Mutations in a minibinder against a Bacillota protein phosphatase 2C

The binder covers a mostly helical surface of this protein phosphatase 2C from Bacillota, where two helices and their adjoining loops present hydrophobic side chains among charged and polar ones. The binder has 65 residues and three helices. All structures and binding outcomes here are computed predictions, not measurements.

Target sequence: MIDTIGMTDIGNGRPSNQDAYLLRQKEKNGKLYLLAVVCDGMGGLKKGEIASHYIVEVLKQWFDETLFDGLETMGIDMIEQNLIDLIRRINQNLLLMSRRMEETKSMGSTLTLLFVEEHEFFVLNVGDSRTYWFDRDRKFVTTDHTLAELELRAGHLTKEQAKKDPRRHILIQCVGVTKDIRIDCYKGRLNPGMEFLLCTDGFYGLLEEEEIYQVEASKEQIKEWVQKCFQKVKRRGELDNLSCVIVKVPNKK

Starting binder: MIDHFDKMTRLMIYLLIQIDKHFKDFDIDDPEQQKEVLKFLKEILKEMKDDGDDDVEEIYDWLFR

Folding the sequences together gives this model.
């Protein structure tokens, strides 16, 4: 139905891969449903692995079991709200465990998520993993939840200053660290030929914006493009884990 | 995917999933609700130890010190 590619790589500088991703799709009653998720886990001594993979596993179970147990008949706005409520429960469960395990270190993760119901989609985002989407000549991207972005929106930095500000690496939102997380939501119509790219900062951080573009090619060529991007950022000194998910909507016909 | 992690990581993910299944709505700042969730986890860990899963002691120490 919809072509999907997911790829993750431990990268050159981490002892483990704390990124996680999920790709699920199913057709029911003539409608296509798709869930794509990328998480960047954070926290020392395995805590990031726990957070990112817990999120993905619960979202997988939600898609496989909860969504199709009647929720799918209630419309995309109710699906979205149900999913937002689940993310808030995930946040509380991680926070509970973090408070018990030690001093001040938390189990946390970013979350960027695409959900599709037939001709509609929404994107949910917490943190500085990103969802890009391309519709004809238009390119969209989620807003990072970082201190530099906060200062930019407050008028304390220009766009040019924010690109270079060291606080661009400091998260102000992630799942599992604070009680009341901010979940950004983006909505739209799913048009033929659209493409979505969900990725962690290890993928996009050492790429220029013009290097992040829609790959109008076969699934195999898109996979090769992703591999080339992974090698490119590694050559440029990227030490973080690398992950991305691509969802390519078929062209008409 | 989970099965390539060490046993501690897998058990932690399992415990988190069990919380999700049995507690749909609680206030993290309410001490009594925290105690209910932690008691639930303690019971799970006891059952696993009684069934011969010696790997649970490290997680028990992490959670209950």
């Amino acid at each position: 139905m919809i072509d999907t590619i997911g790829m993750t790589d431990i990268g050159n500088g981490r002892p483990s891969n704390q990124d996680a991703y999920l790709l699920r799709q199913k057709e029911k009653n003539g409608k296509l449903y798709l869930l794509a998720v990328v998480c960047d886990g954070m926290g020392g001594l395995k805590k990031g692995e726990i957070a990112s993979h817990y999120i993905v596993e619960v979202l997988k179970q939600w898609f496989d079991e909860t969504l199709f147990d009647g929720l799918e008949t209630m419309g995309i706005d109710m699906i979205e709200q149900n999913l937002i409520d689940l993310i808030r429960r995930i946040n509380q469960n991680l926070l509970l465990m973090s408070r018990r395990m030690e001093e001040t270190k938390s189990m946390g993760s970013t979350l960027t998520l695409l959900f599709v119901e037939e001709h509609e989609f929404f994107v949910l985002n917490v943190g500085d993993s990103r969802t890009y989407w391309f519709d004809r000549d238009r390119k969209f991207v989620t807003t990072d939840h970082t201190l530099a972005e906060l200062e930019l929106r407050a008028g304390h930095l220009t766009k040019e200053q924010a690109k270079k500000d060291p606080r661009r690496h400091i998260l102000i939102q992630c799942v599992g660290v604070t009680k009341d997380i901010r979940i950004d939501c983006y909505k739209g119509r799913l048009n033929p030929g659209m493409e979505f790219l969900l990725c962690t900062d290890g993928f996009y951080g050492l790429l220029e914006e013009e290097e992040i573009y829609q790959v109008e090619a076969s699934k195999e060529q898109i996979k090769e493009w992703v591999q080339k991007c992974f090698q490119k950022v590694k050559r440029r000194g990227e030490l973080d884990n690398l992950s991305c998910v691509i969802v390519k909507v078929p062209n008409k016909k | 995917m989970i099965d390539h992690f060490d046993k501690m990581t897998r058990l932690m993910i399992y415990l988190l999933i069990q919380i999700d299944k049995h507690f749909k709505d609680f206030d993290i700042d309410d001490p009594e609700q925290q105690k209910e969730v932690l008691k639930f986890l303690k019971e799970i860990l006891k059952e696993m130890k009684d069934d011969g899963d010696d790997d649970v002691e490290e997680i028990y120490d992490w959670l209950f010190r």

Each mutant is made from, and compared with, the template, meaning the best design so far. Mutations are always in the binder, and the residues they contact are the target's.

1. L16Y changes a first-helix leucine that rests on the target's Tyr54, Asn93, Leu94 and Met97. The mutant is predicted to underperform the template by a wide margin. Tyrosine keeps these partners and reaches Met107, but the binder's Ile13 and Ile17 lose contacts, suggesting that the larger ring pushes its neighbours off the surface.

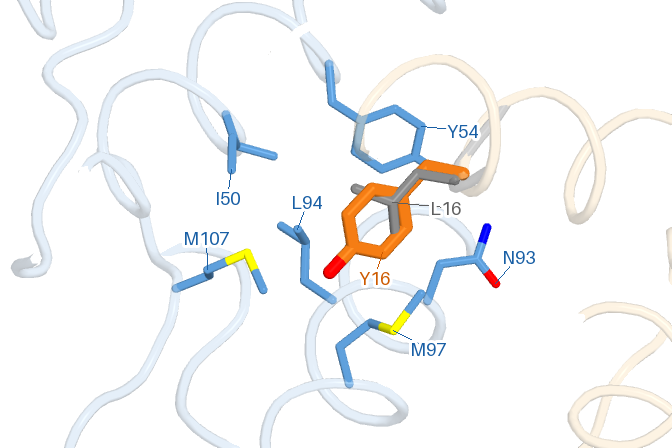
L16Y beside target Tyr54, Asn93, Leu94 and Met97, with the old side chain gray, the new one orange and target residues blue. The close-ups each come from a single predicted structure, whose polar contacts are dashed; the discussion ignores those that don't recur across predictions.

2. I2T, D6E and I28F alter loop residues. Ile2 and Asp6 graze the target's Glu57 and Lys46, respectively; Ile28 lies against Leu95, Leu96, Arg99 and Lys179 and makes a backbone hydrogen bond with Gln92. Predicted affinity worsens. Thr2 and Glu6 find no steady partner, while Phe28 loses the hydrogen bond and Lys179. The bulkier ring may unsettle its loop, though no mutation is isolated.

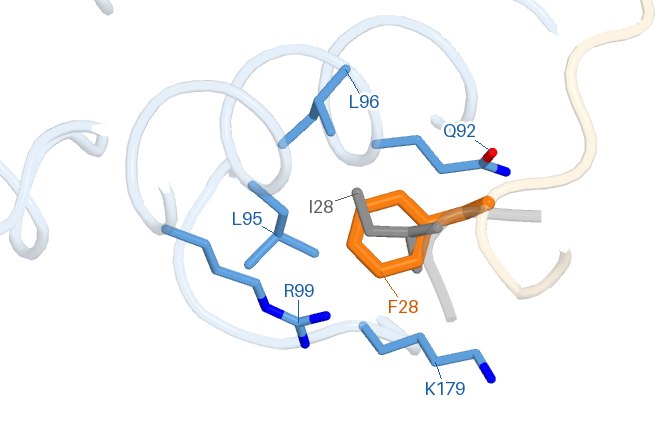
I28F with target Gln92, Leu95, Leu96, Arg99 and Lys179.

3. F5L replaces a loop phenylalanine lying on the target's Glu49 and His53. The predicted outcome is a gain of affinity, and this mutant becomes the template. Leucine keeps His53, and the binder's Thr9 picks up Glu49. A smaller hydrophobic side chain may let the first helix settle closer.

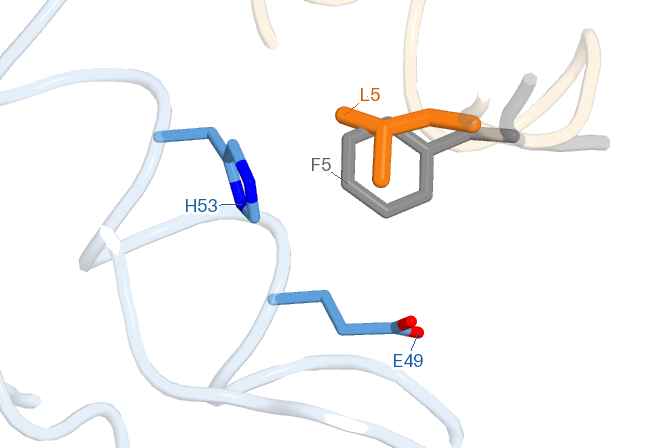
F5L with target Glu49 and His53.

4. I13T, D20Y and L63Q come together. In the template, Ile13 touches the target's Ile50, His53 and Tyr54, Asp20 hydrogen-bonds to Tyr54 and Asn93, and Leu63 meets Met97 and Arg100. The complex is predicted to form far less readily. Thr13 retains only Tyr54, Tyr20 moves to Val58, Leu86 and Arg89, and Gln63 hardly makes contact. Lost hydrophobic packing and lost hydrogen bonds could both contribute.

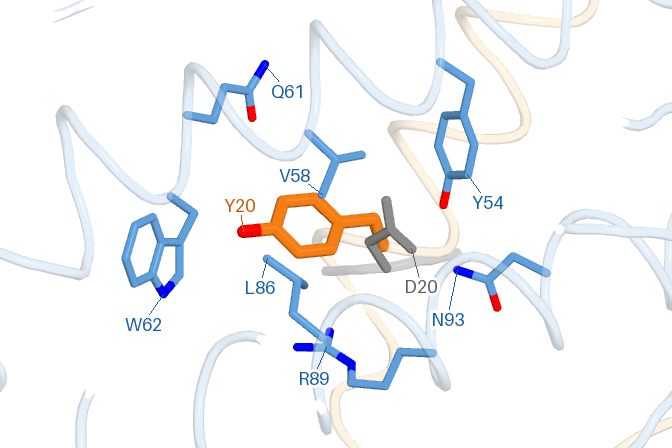
D20Y with target Tyr54, Val58, Leu86, Arg89 and Asn93.

5. I19N changes a first-helix isoleucine that leans on the target's Asn93. Modelled binding is severely impaired, and the mutant cannot be placed reliably. One contact hardly explains so much; isoleucine may also support the binder's own fold, which a polar, helix-weakening asparagine would do poorly.

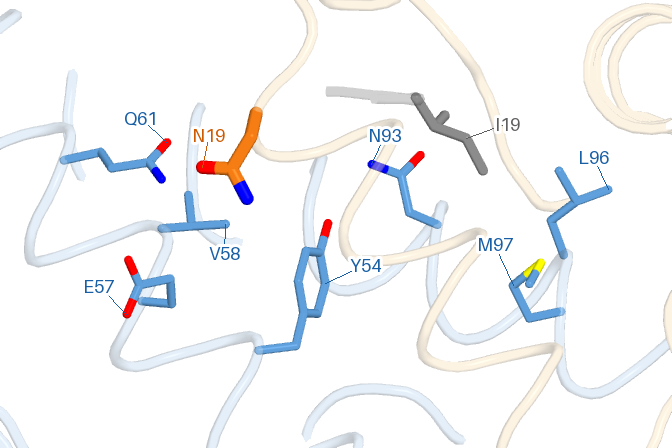
I19N laid onto the earlier design's pose, with target Asn93, Leu96 and Met97.

6. K24S shortens a loop lysine that only brushes the target's Arg89. The mutant is predicted to perform like the template, which stays. Serine is equally peripheral, so the lysine's charge appears to matter little.

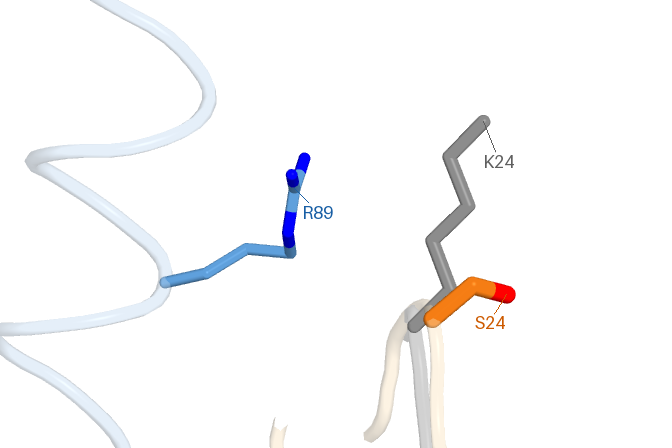
K24S with target Arg89.

7. I17L, K24P and W62E span the binder. Ile17 touches the target's Tyr54 and Glu57, Lys24 grazes Arg89, and third-helix Trp62 lies on Lys47 and Met101. Predicted affinity improves, and all three are carried into the new template. Leu17 keeps both partners, Pro24 makes a backbone hydrogen bond with Arg89, and Glu62 holds Met101 while forming a salt bridge with Lys105. Better helix propensity, a stiffer loop or the new charge pair could each help.

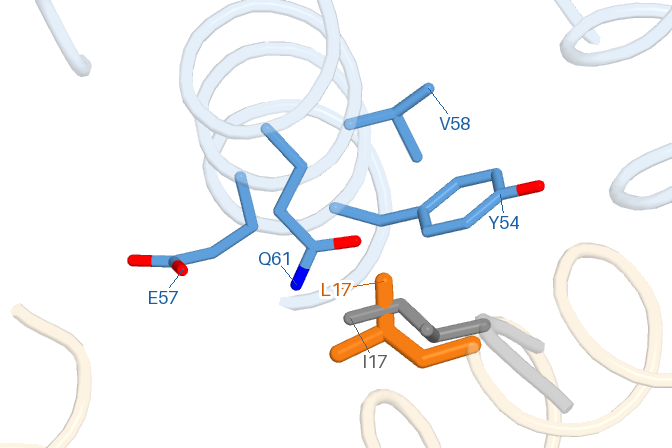
I17L with target Tyr54, Glu57, Val58 and Gln61.

8. F26K replaces a loop phenylalanine that covers the target's Leu96 and makes a backbone hydrogen bond with Gln92. A loss of affinity is predicted. Lysine hydrogen-bonds to Asn93 instead, and the binder's Ile28 and Gln34 also leave Leu96. The ring probably organizes this hydrophobic cluster.

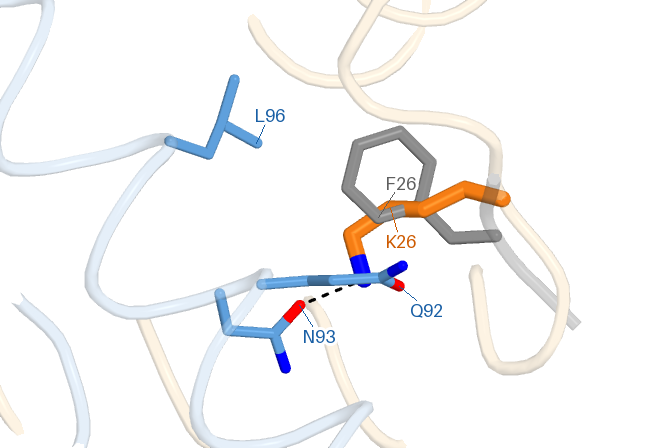
F26K with target Gln92, Asn93 and Leu96.

9. Q34E adds a charge to a second-helix residue touching the target's Leu96. The complex is predicted to form about as readily, and the template stays. Glutamate keeps the contact, presumably because its shape is so close to glutamine's.

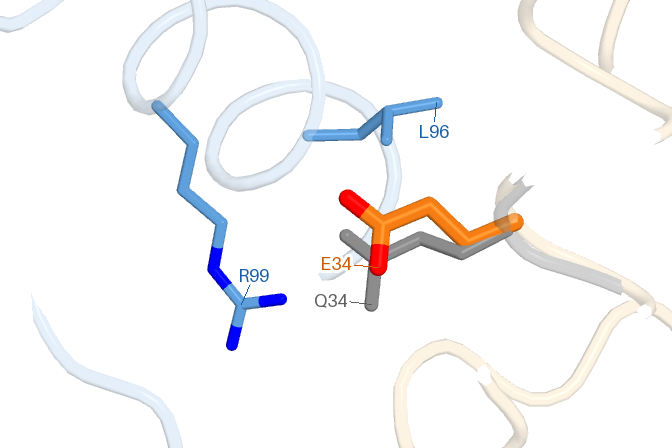
Q34E with target Leu96 and Arg99.

10. L16Y, D27N and Q34H are combined. Leu16 sits among the target's Tyr54, Asn93, Leu94 and Met97, Asp27 skims Gln92, and Gln34 touches Leu96. Modelled binding is greatly impaired. Tyr16 adds Ile50 and Met107, while the other two keep their partners. Given its effect alone in mutant 1, L16Y is the likeliest cause: more contacts need not mean a better fit.

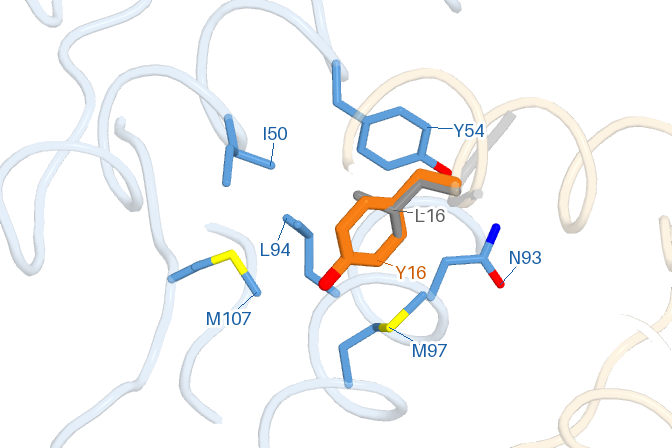
L16Y with target Ile50, Tyr54, Leu94, Met97 and Met107.

11. M12Q, I19L and L38F affect the first two helices. Met12 lies on the target's Ile50 and Met97, Ile19 on Asn93, and Leu38 on Leu96 and Arg100. The mutant is predicted to fall far short of the template. Leu19 gains Met97 and Phe38 keeps its partners, but Gln12 and the binder's Leu41 both lose Met97. Disturbed packing around that methionine is a plausible cause.

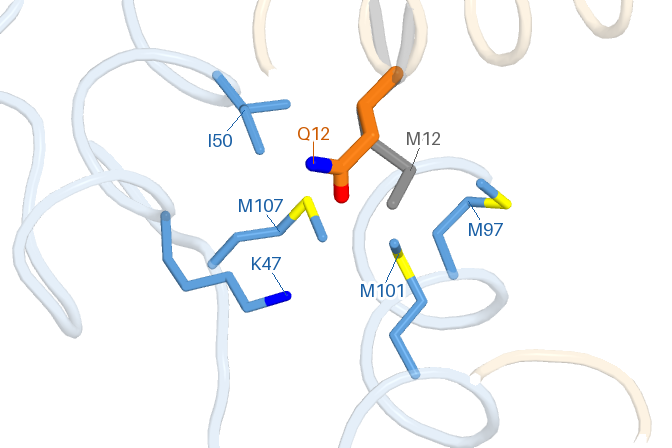
M12Q with target Ile50, Met97, Met101 and Met107.

12. M1Y, D29Q and L63E are next. Met1 touches the target's Lys60, Asp29 forms a salt bridge with Lys179, and Leu63 meets Met97, Arg100 and Met101. Predicted affinity worsens sharply. The pose shifts: Tyr1 adds Leu22 and Val56, the salt bridge disappears, and Glu63 keeps only Met101. The binder's Leu15 and Leu41 also leave Met97, again suggesting that this patch needs hydrophobic cover.

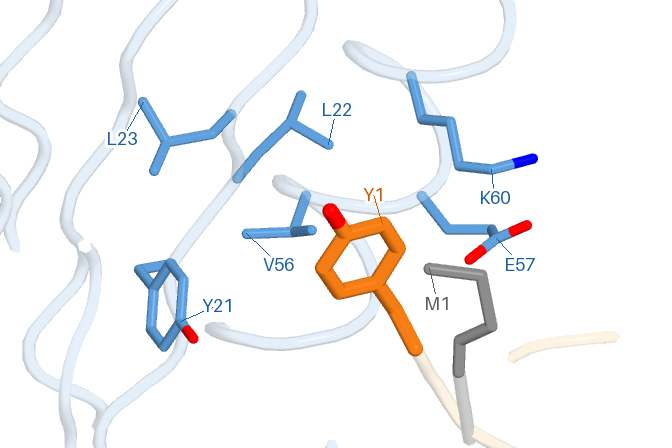
M1Y with target Leu22, Val56 and Lys60.

13. L5D puts an acid in place of the leucine on the target's His53. The prediction is a loss of affinity. Aspartate makes no lasting contact; it offers little packing surface and may be repelled by the target's nearby Glu49.

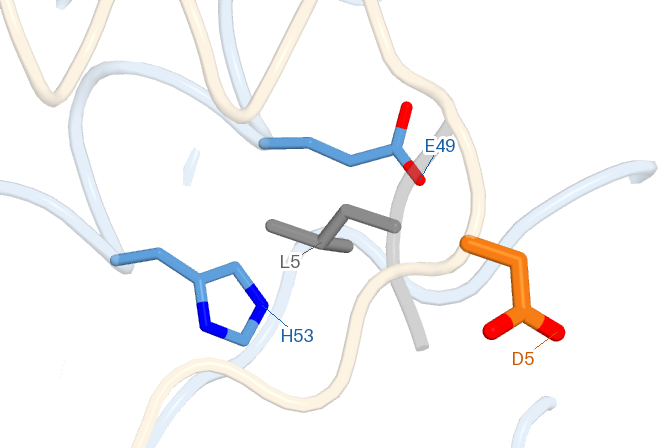
L5D with target Glu49 and His53.

14. L5F, F26V and L38N alter Leu5, on the target's His53, Phe26, on Gln92 and Leu96, and Leu38, on Leu96 and Arg100. The complex is expected to form much less readily. Phe5 regains Glu49, Val26 keeps Leu96 but loses Gln92, and Asn38 trades its packing for a hydrogen bond to Arg100. Undoing F5L and thinning the cover on Leu96 may both count.

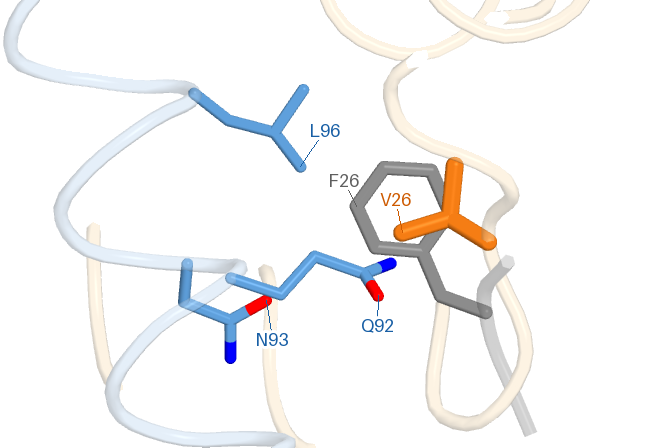
F26V with target Gln92, Asn93 and Leu96.

15. I13W enlarges a first-helix residue seated on the target's Ile50 and Tyr54. Modelled binding is heavily impaired. The binder takes a different pose, with tryptophan against the target's Met42, Ser106, Gly108, Cys174 and Val177. The original seat is probably too tight for an indole ring.

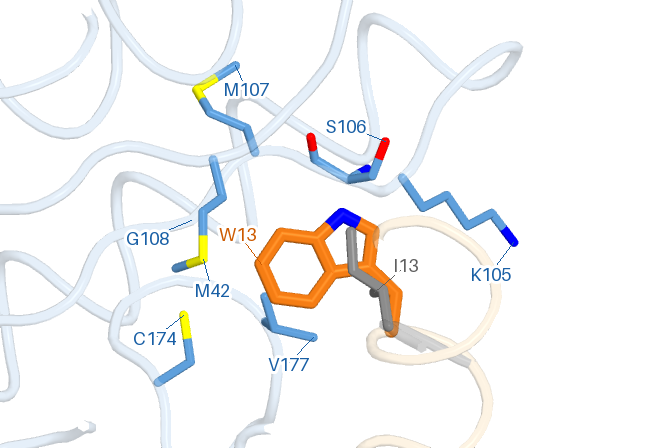
I13W with the old binder laid onto the new pose, near target Met42, Ser106, Cys174 and Val177.

16. D6E, L17Q and I28S change Asp6, now salt-bridged to the target's Lys46, Leu17, on Tyr54 and Glu57, and Ile28, on Gln92, Leu95 and Leu96. The mutant is predicted to trail the template by far. No dependable pose emerges, so contacts cannot explain the result, though making two hydrophobic anchors polar is a reasonable suspect.

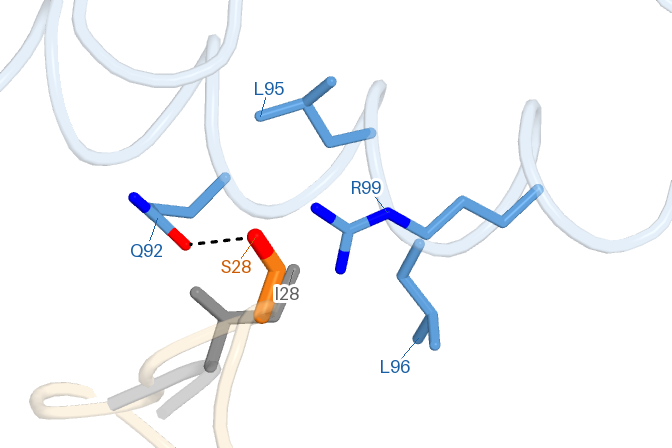
I28S with target Gln92, Leu95, Leu96 and Arg99.

17. T9I, F26T and F64Y alter Thr9, on the target's Glu49 and Ile50, Phe26, on Gln92 and Leu96, and Phe64, which grazes Arg100. Predicted affinity worsens. Ile9 adds Lys46 and Tyr64 stays marginal, but Thr26 has no steady partner and the binder's Ile28 loses its hydrogen bond to Gln92. As in mutant 8, removing the Phe26 ring may loosen the loop.

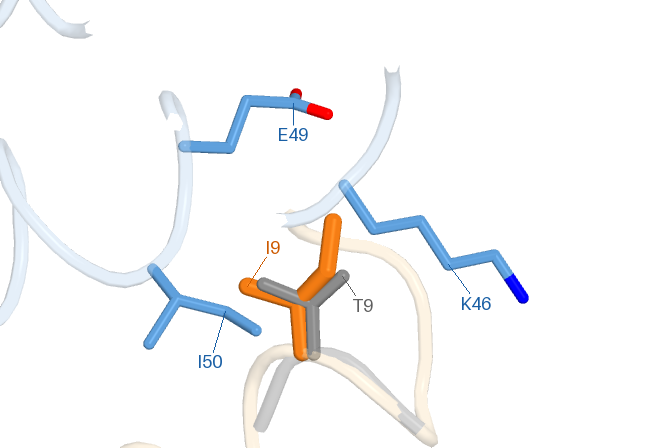
T9I with target Lys46, Glu49 and Ile50.

The best design is mutant 7, carrying F5L, I17L, K24P and W62E. It is predicted to bind far better than the starting binder, with a confidently modelled interface.

Final binder: MIDHLDKMTRLMIYLLLQIDKHFPDFDIDDPEQQKEVLKFLKEILKEMKDDGDDDVEEIYDELFR

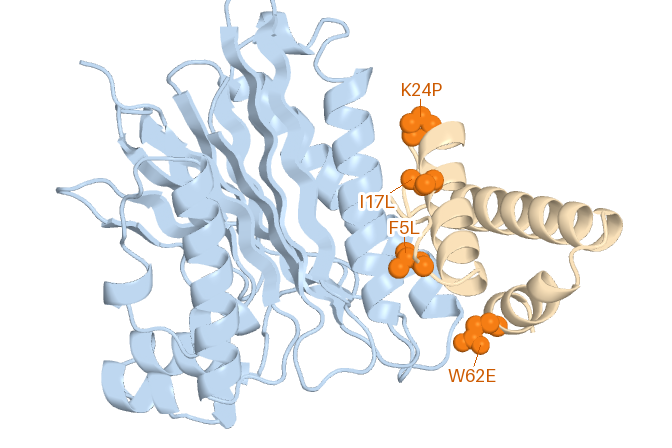
The whole final complex, with the target pale blue, the binder pale orange and side chains that differ from the start as orange spheres.

The predictions favor medium-sized hydrophobic side chains over the target's Ile50, Tyr54, Asn93, Leu94 and Met97, supplied by the binder's Met12, Ile13, Leu16, Leu17 and Ile19, with Leu15, Leu41 and Leu63 completing the cover on Met97. The target's Leu96 anchors a second cluster, served by the binder's aromatic Phe26 and aliphatic Ile28, Val37 and Leu38. Against the target's His53, leucine at position 5 is preferred to phenylalanine or aspartate.

The favored design also has the binder's Asp20 hydrogen-bonding to the target's Tyr54 and Asn93, and its Asp6, Asp29 and Glu62 pairing with the target's Lys46, Lys179 and Lys105, although none of these is tested alone. Binder positions 24 and 34 tolerate some change. The predictions argue against large rings at 13 and 16, and against polar replacements at 5, 19 and 26.